Interviewer: The surface this nanobody covers on the ribosomal processing cysteine protease Prp is mostly helical, bordered by a strand and loops. These are the sequences.

Target: MINVEITERSIRLSGHACRKASDGIDRACAAVSALTCSLINSLQDLTHDRVQAMAESGMTVIRWENLSDGGKLLVDSWFLGLTDVNREYNCIEFQK

Starting nanobody: QVQLVETGGGLVQPGGSLRLSCTASGFTFKDYYMRWVRQAPGKGLEWLSGIDAFGSTTTYADSVKGRFTISRDNAKNTLYLQMNSLQPDDTAVYFCAAGFGLFFYKADDLDSLDYWGQGTQVTVSS

Folding the sequences together gives this model.
Amino acid sequence: MINVEITERSIRLSGHACRKASDGIDRACAAVSALTCSLINSLQDLTHDRVQAMAESGMTVIRWENLSDGGKLLVDSWFLGLTDVNREYNCIEFQK
Amino acid sequence: QVQLVETGGGLVQPGGSLRLSCTASGFTFKDYYMRWVRQAPGKGLEWLSGIDAFGSTTTYADSVKGRFTISRDNAKNTLYLQMNSLQPDDTAVYFCAAGFGLFFYKADDLDSLDYWGQGTQVTVSS
């Protein structure tokens, strides 16, 4: 299970999807990692938002003070993508 | 079976106050930015206010800024509009509406809203 906490100034992901297929590939984990890496890179390289990103085994944290309008759209695009992954794999718990 | 239900409308004298509520069901309320919109008799839709999914960023149309306050309670799946200093020109049907996303991207874009309530009548007259 991947635990996701989203606030107005941060994103935190922790844990693992634990959805390995018979071929040994956890496609849900790969999809979430790809979407999250793309978000970090897009915020830095495309919208030039000032973000602090830290990733280590089983935990990713992204922090910002403010986001541009483009940055807000990128976060919402990432969030939509996570809901799509969760609809397919039921592997994400969004914290209240 | 998505539903948005507005309550709290009614008849009020000029200068009075009303608080509208919008109760949501059938979707994950905390994942949606919310808006208030009104339609005066014989007029088109007028955007009034918006609030992000967190309840932290709000926006207002100039016509209501300083008089109306948008808020939300995600634990109760409810959106609010506090309306003060009401005038006859505020007479309208008031709708709440929801769009998917944590942040609203364009404050005045009514075309991006996924769900609409049935509306509640507010009448300001002496």
């Amino acid at each position: 299970m991947i635990n996701v906490e989203i606030t107005e100034r941060s994103i935190r992901l922790s844990g693992h999807a634990c959805r390995k297929a018979s071929d040994g590939i956890d496609r849900a984990c790969a999809a979430v990692s790809a979407l999250t890496c793309s978000l970090i890179n897009s915020l830095q390289d495309l919208t030039h938002d000032r973000v602090q990103a830290m990733a280590e085994s089983g935990m990713t944290v992204i922090r910002w003070e403010n986001l541009s309008d483009g940055g807000k759209l990128l976060v919402d695009s990432w969030f939509l993508g996570l809901t799509d992954v969760n609809r397919e794999y039921n592997c994400i718990e969004f914290q209240k | 079976q998505v539903q948005l239900v507005e309550t709290g409308g009614g008849l009020v004298q000029p200068g009075g106050s009303l608080r509208l509520s919008c109760t949501a069901s059938g979707f994950t309320f905390k994942d949606y930015y919310m808006r208030w919109v009104r339609q005066a008799p014989g007029k088109g839709l007028e955007w009034l206010s918006g609030i992000d999914a967190f309840g932290s960023t709000t926006t207002y149309a100039d016509s209501v800024k300083g008089r109306f306050t948008i808020s939300r309670d995600n634990a109760k799946n409810t959106l609010y509009l506090q309306m003060n200093s009401l005038q006859p020109d505020d007479t309208a049907v008031y709708f709440c509406a929801a769009g998917f996303g944590l942040f609203f991207y364009k404050a005045d874009d009514l075309d991006s809203l996924d769900y609409w309530g049935q509306g509640t009548q507010v009448t300001v007259s002496s």

How do the two meet?

Designer: The binder's CDR3 lies against the target's helix around D76 and F79, CDR2 covers the stretch from I6 to E8, and CDR1 reaches the terminal K96. Numbering is sequential along each chain and follows no antibody scheme. Every structure and binding outcome here comes from computation rather than experiment. Each step is compared with the template, the best design up to that point.

Interviewer: What does F103V do in the binder's CDR3?

Designer: It is predicted to destabilize the complex severely. F103 rests against the target's K72, V75 and D76, and its backbone hydrogen-bonds to D76. With valine, no reliable binding pose emerges. A short, branched side chain probably cannot cover the helix as the ring does.

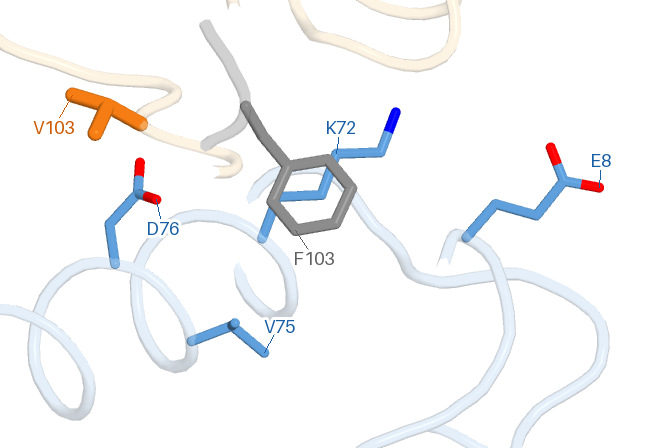
F103V beside target K72, V75 and D76, with the old side chain gray, the new one orange and target residues blue. Throughout, dashed lines are the polar contacts of just the one model drawn; the text counts only contacts that most of the models share.

Interviewer: And F103L together with F100V?

Designer: The pair is predicted to diminish binding sharply. Binder F100 normally contacts the target's F79 and L80, further along the helix from F103's site, and this variant cannot be placed with confidence. Both replacements are still hydrophobic, so size or shape seems to matter at one position at least.

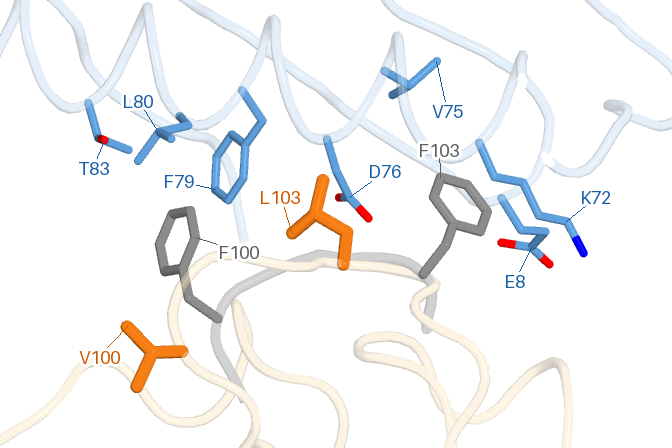
F103L and F100V laid onto the template's pose, near target K72, V75, F79 and L80.

Interviewer: What about D31I in CDR1?

Designer: Predicted binding is essentially unchanged, so the template keeps D31. Isoleucine preserves the contact with target F79 and adds F94. Binder K30 also gains a hydrogen bond to the backbone of target K96, and binder F103 reaches target L67, yet these extra contacts bring no clear advantage.

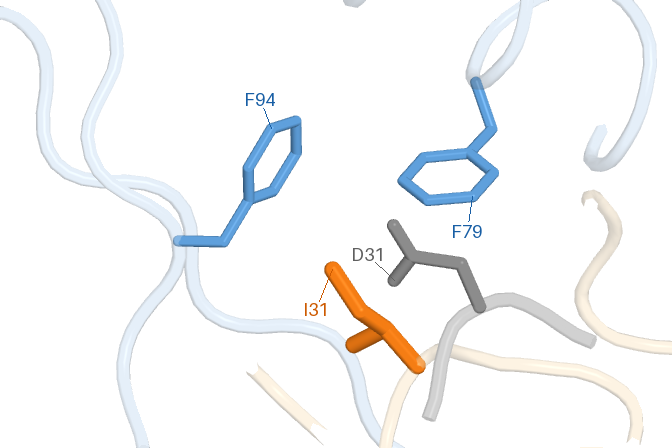
D31I beside target F79 and F94.

Interviewer: How does L102G in CDR3 fare?

Designer: It is predicted to destabilize the complex greatly. L102 touches the target's I6 and F79, linking strand and helix, while its backbone hydrogen-bonds to D76. The glycine variant has no dependable pose. Glycine could make the same backbone bond, so lost packing or a more flexible loop is the likelier cause.

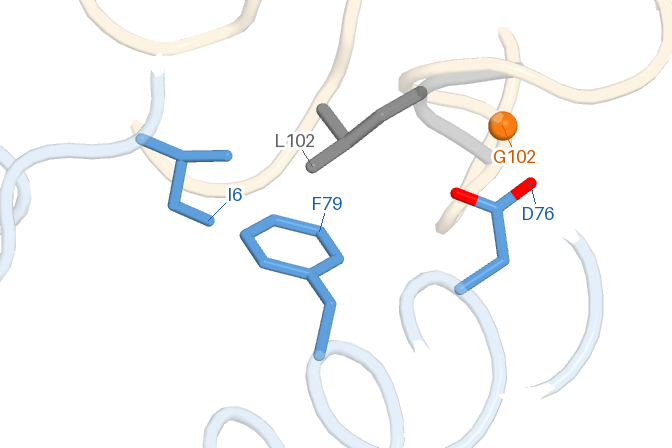
L102G beside target I6, D76 and F79.

Interviewer: Suppose F54I in CDR2 comes with Y105K in CDR3?

Designer: That step is predicted to diminish binding heavily. In the template, F54 lies across the target's I6, T7 and E8, and Y105 meets its L73. With both rings replaced, the binder's placement becomes uncertain, and the two effects cannot be separated.

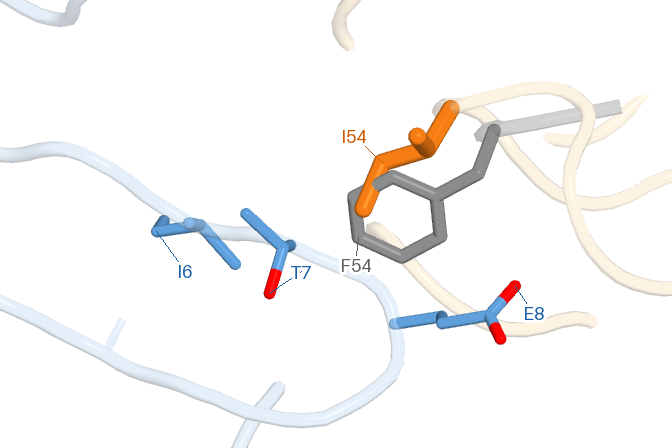
F54I beside target I6, T7 and E8.

Interviewer: What happens with L102Y and F103K?

Designer: Together they are predicted to destabilize the complex severely. These CDR3 neighbors supply backbone hydrogen bonds to target D76 and much of the packing around it, and no convincing pose survives their replacement. Tyrosine may crowd target I6 and F79, or lysine's charge may sit poorly near target V75.

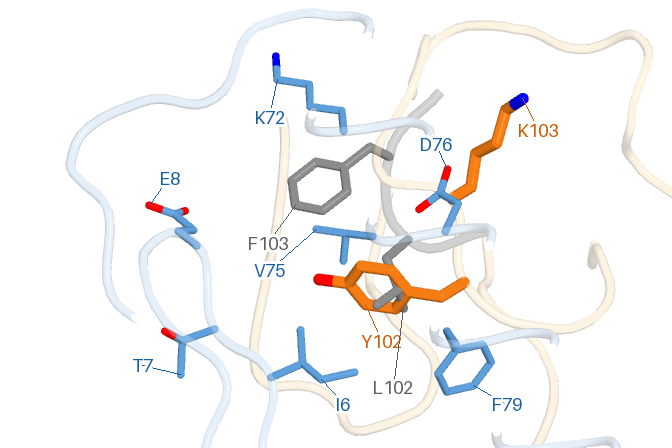
L102Y and F103K near target I6, K72, V75, D76 and F79.

Interviewer: And F54N on its own?

Designer: This substitution is predicted to diminish binding drastically. The ring covering the target's I6, T7 and E8 gives way to a small polar amide, leaving no trustworthy pose. The strand appears to favor a broad nonpolar partner. The starting design remains the template.

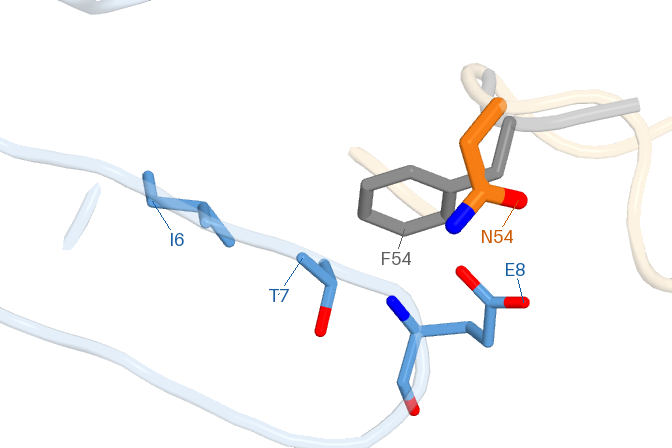
F54N laid onto the template's pose, beside target I6, T7 and E8.

Interviewer: What does K30D do in CDR1?

Designer: It is predicted to stabilize the complex, and this variant becomes the template. K30 lies against the target's K96, putting two positive charges together. Aspartate keeps the contact and forms a salt bridge. Binder D31 now bridges to K96 too, and L102 gains contact with it. Turning repulsion into attraction plausibly explains the gain.

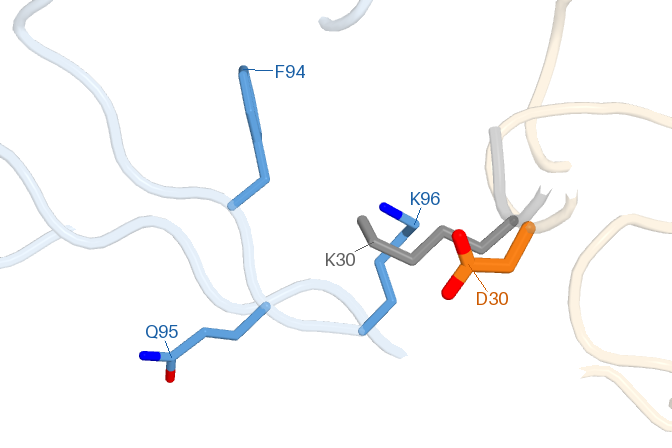
K30D beside target F94, Q95 and K96.

Interviewer: How about D31W with G101R in CDR3?

Designer: The combination is predicted to diminish binding and is not kept. Tryptophan retains the contact with target F79 and adds F94, but D31's salt bridge to target K96 disappears, as does L102's contact with that lysine. Binder position 101 only grazes target D76 with either residue. The lost charge pair may be responsible, though arginine could contribute.

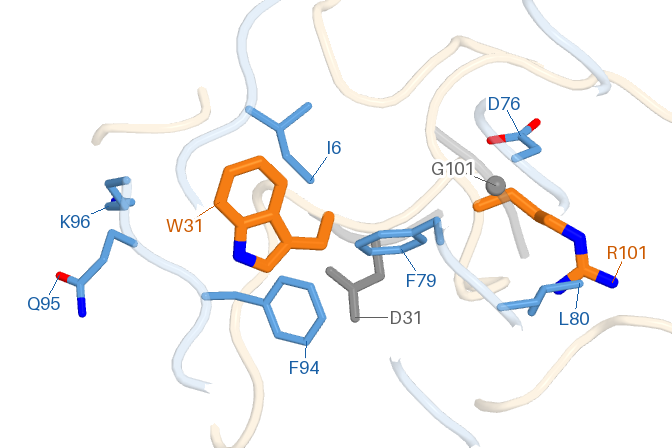
D31W and G101R near target D76, F79, F94 and K96.

Interviewer: What comes of L102M plus F103D?

Designer: They are predicted to destabilize the complex greatly. In this template, L102 contacts target I6, F79 and K96, while F103 contacts target E8, K72 and V75. The variant has no reliable pose. Methionine is a mild change, whereas aspartate would bring negative charge near the target's E8 and D76, but this step isolates neither.

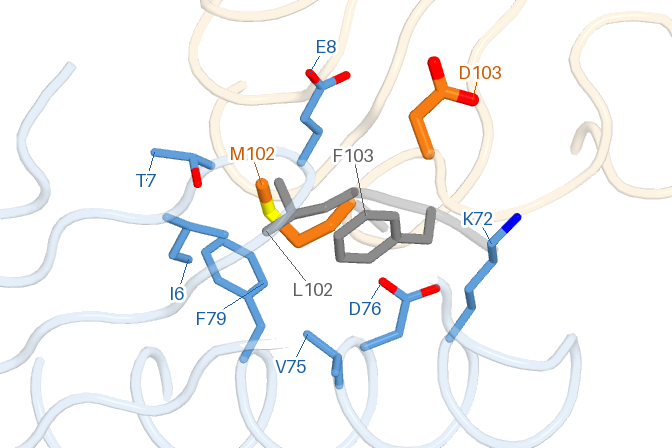
L102M and F103D near target I6, E8, K72, D76 and F79.

Interviewer: And G101R with F103I?

Designer: That pair is predicted to diminish binding steeply. G101 hardly meets target D76, while F103 sits against the helix, and changing both leaves the pose unresolved. The earlier G101R variant keeps a pose and F103V does not, so losing the ring is my suspicion.

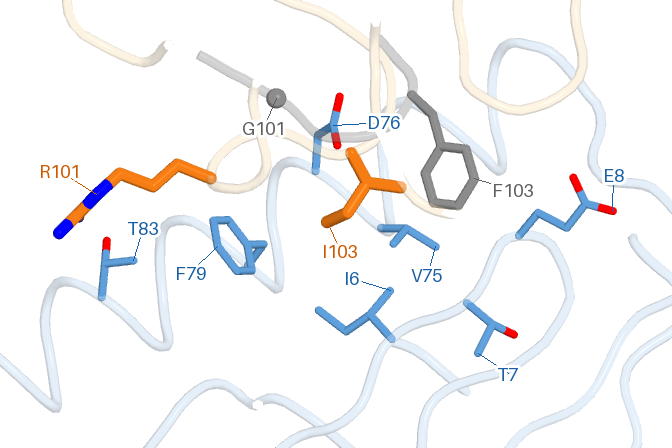
F103I and G101R near target I6, V75, D76 and F79.

Interviewer: What if F54I accompanies G101D?

Designer: This step is predicted to destabilize the complex strongly. It removes the ring from the target's I6, T7 and E8 and would put a carboxylate near its D76. Either could be costly, and without a credible pose the contacts cannot tell us which.

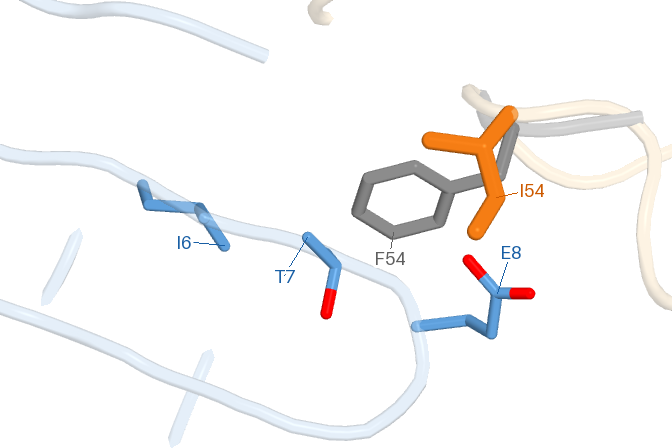
F54I laid onto the template's pose, next to target I6, T7 and E8.

Interviewer: How do T57D in CDR2 and Y105I in CDR3 fare?

Designer: They are predicted to boost binding, and both join D30 in the template. T57 has no consistent target contact, whereas D57 forms a salt bridge with target K72. At binder position 105, neither tyrosine nor isoleucine holds a steady contact at this stage. The new charge pair is an appealing explanation, but neither substitution appears alone.

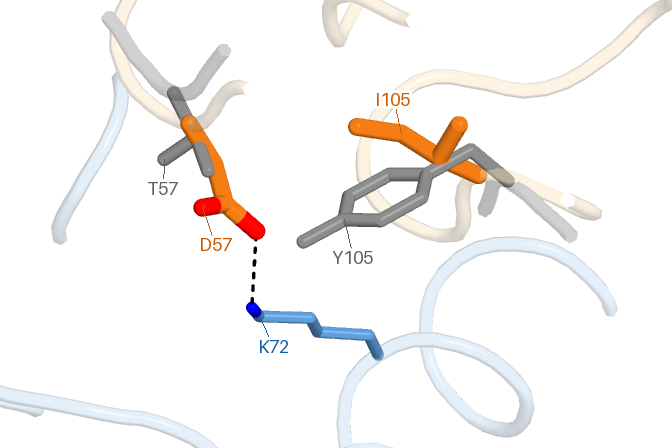
T57D and Y105I with target K72.

Interviewer: What about K106G in CDR3?

Designer: It is predicted to destabilize the complex, so K106 stays. Neither residue makes lasting contact with the target, so the contacts do not explain this. Glycine might loosen the loop.

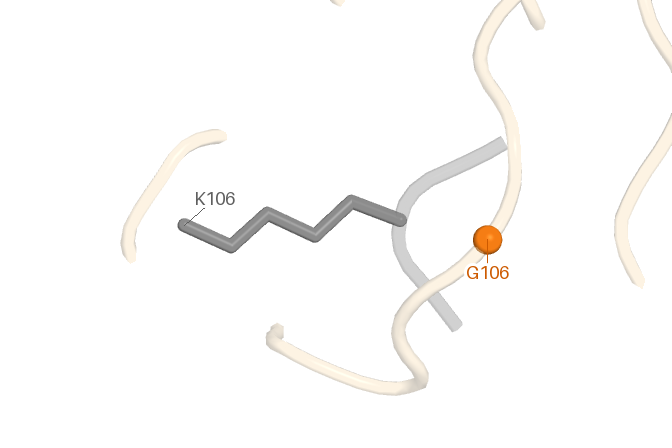
K106G with the old binder laid onto the new pose and no target residue close enough to draw.

Interviewer: And D30E combined with D57Y?

Designer: Those substitutions are predicted to diminish binding sharply. E30 still touches target K96 but loses the salt bridge despite keeping its charge, perhaps because the longer side chain misplaces the carboxylate. Y57 merely brushes target K72, so that bridge goes too. Each loss's share is unknown, and the template retains both aspartates.

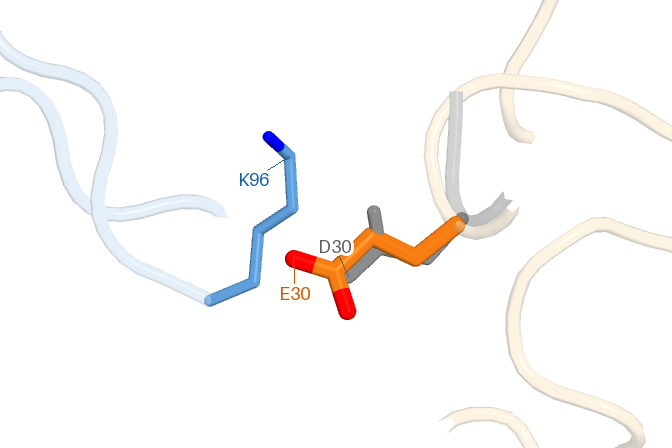
D30E beside target K96.

Interviewer: What do Y33S in CDR1 and G99A in CDR3 do?

Designer: They are predicted to stabilize the complex, and both are carried forward. Neither position steadily touches the target before or after, but CDR3's contacts shift. Binder I105 gains target D69 and K72, while binder F103 gains target L67 and gives up the contacts it has in the template with I6, E8 and W64. An indirect effect on loop shape seems plausible, from either substitution or both.

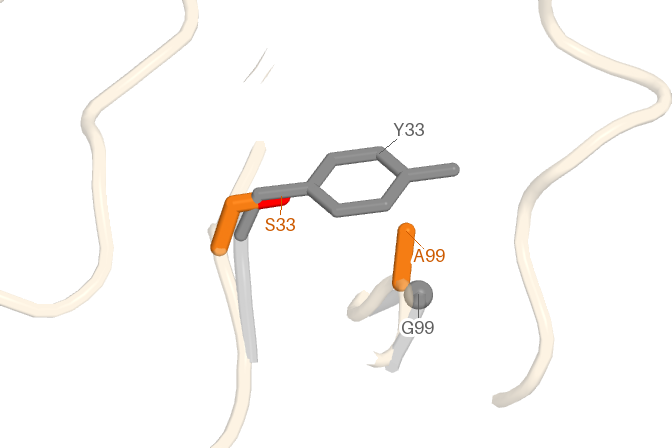
Y33S and G99A, with no target residue close enough to draw.

Interviewer: Which design comes out best overall?

Designer: The one carrying K30D, Y33S, T57D, G99A and Y105I. Together these are predicted to boost binding greatly over the start, with a confidently modelled interface.

Its sequence is: QVQLVETGGGLVQPGGSLRLSCTASGFTFDDYSMRWVRQAPGKGLEWLSGIDAFGSDTTYADSVKGRFTISRDNAKNTLYLQMNSLQPDDTAVYFCAAAFGLFFIKADDLDSLDYWGQGTQVTVSS

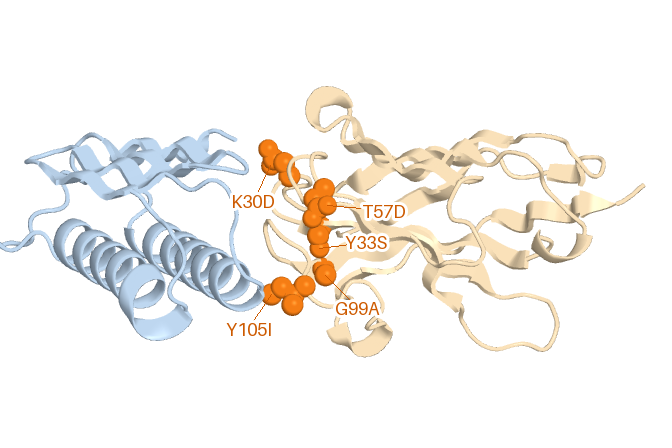
The whole final complex, with the target pale blue, the binder pale orange and side chains that differ from the start as orange spheres.

Interviewer: So what does this target want from a binder?

Designer: The predictions favor a hydrophobic center: binder F54 over target I6, T7 and E8, F100 against target F79 and L80, L102 between target I6 and F79, and F103 against target L67, K72 and V75. The backbones of L102 and F103 hydrogen-bond to target D76, and I105 extends the packing to target D69, K72 and L73.

At the rim, they favor aspartates at binder positions 30 and 31, paired with target K96. Aspartate at 57 can pair with target K72, though that bridge is not among the final model's steady contacts. Behind the interface, they favor S33 with A99, and lysine over glycine at 106.

They argue against shrinking the binder's central side chains or making them polar, facing target K96 with another lysine, and trading the rim's salt bridges for aromatic bulk.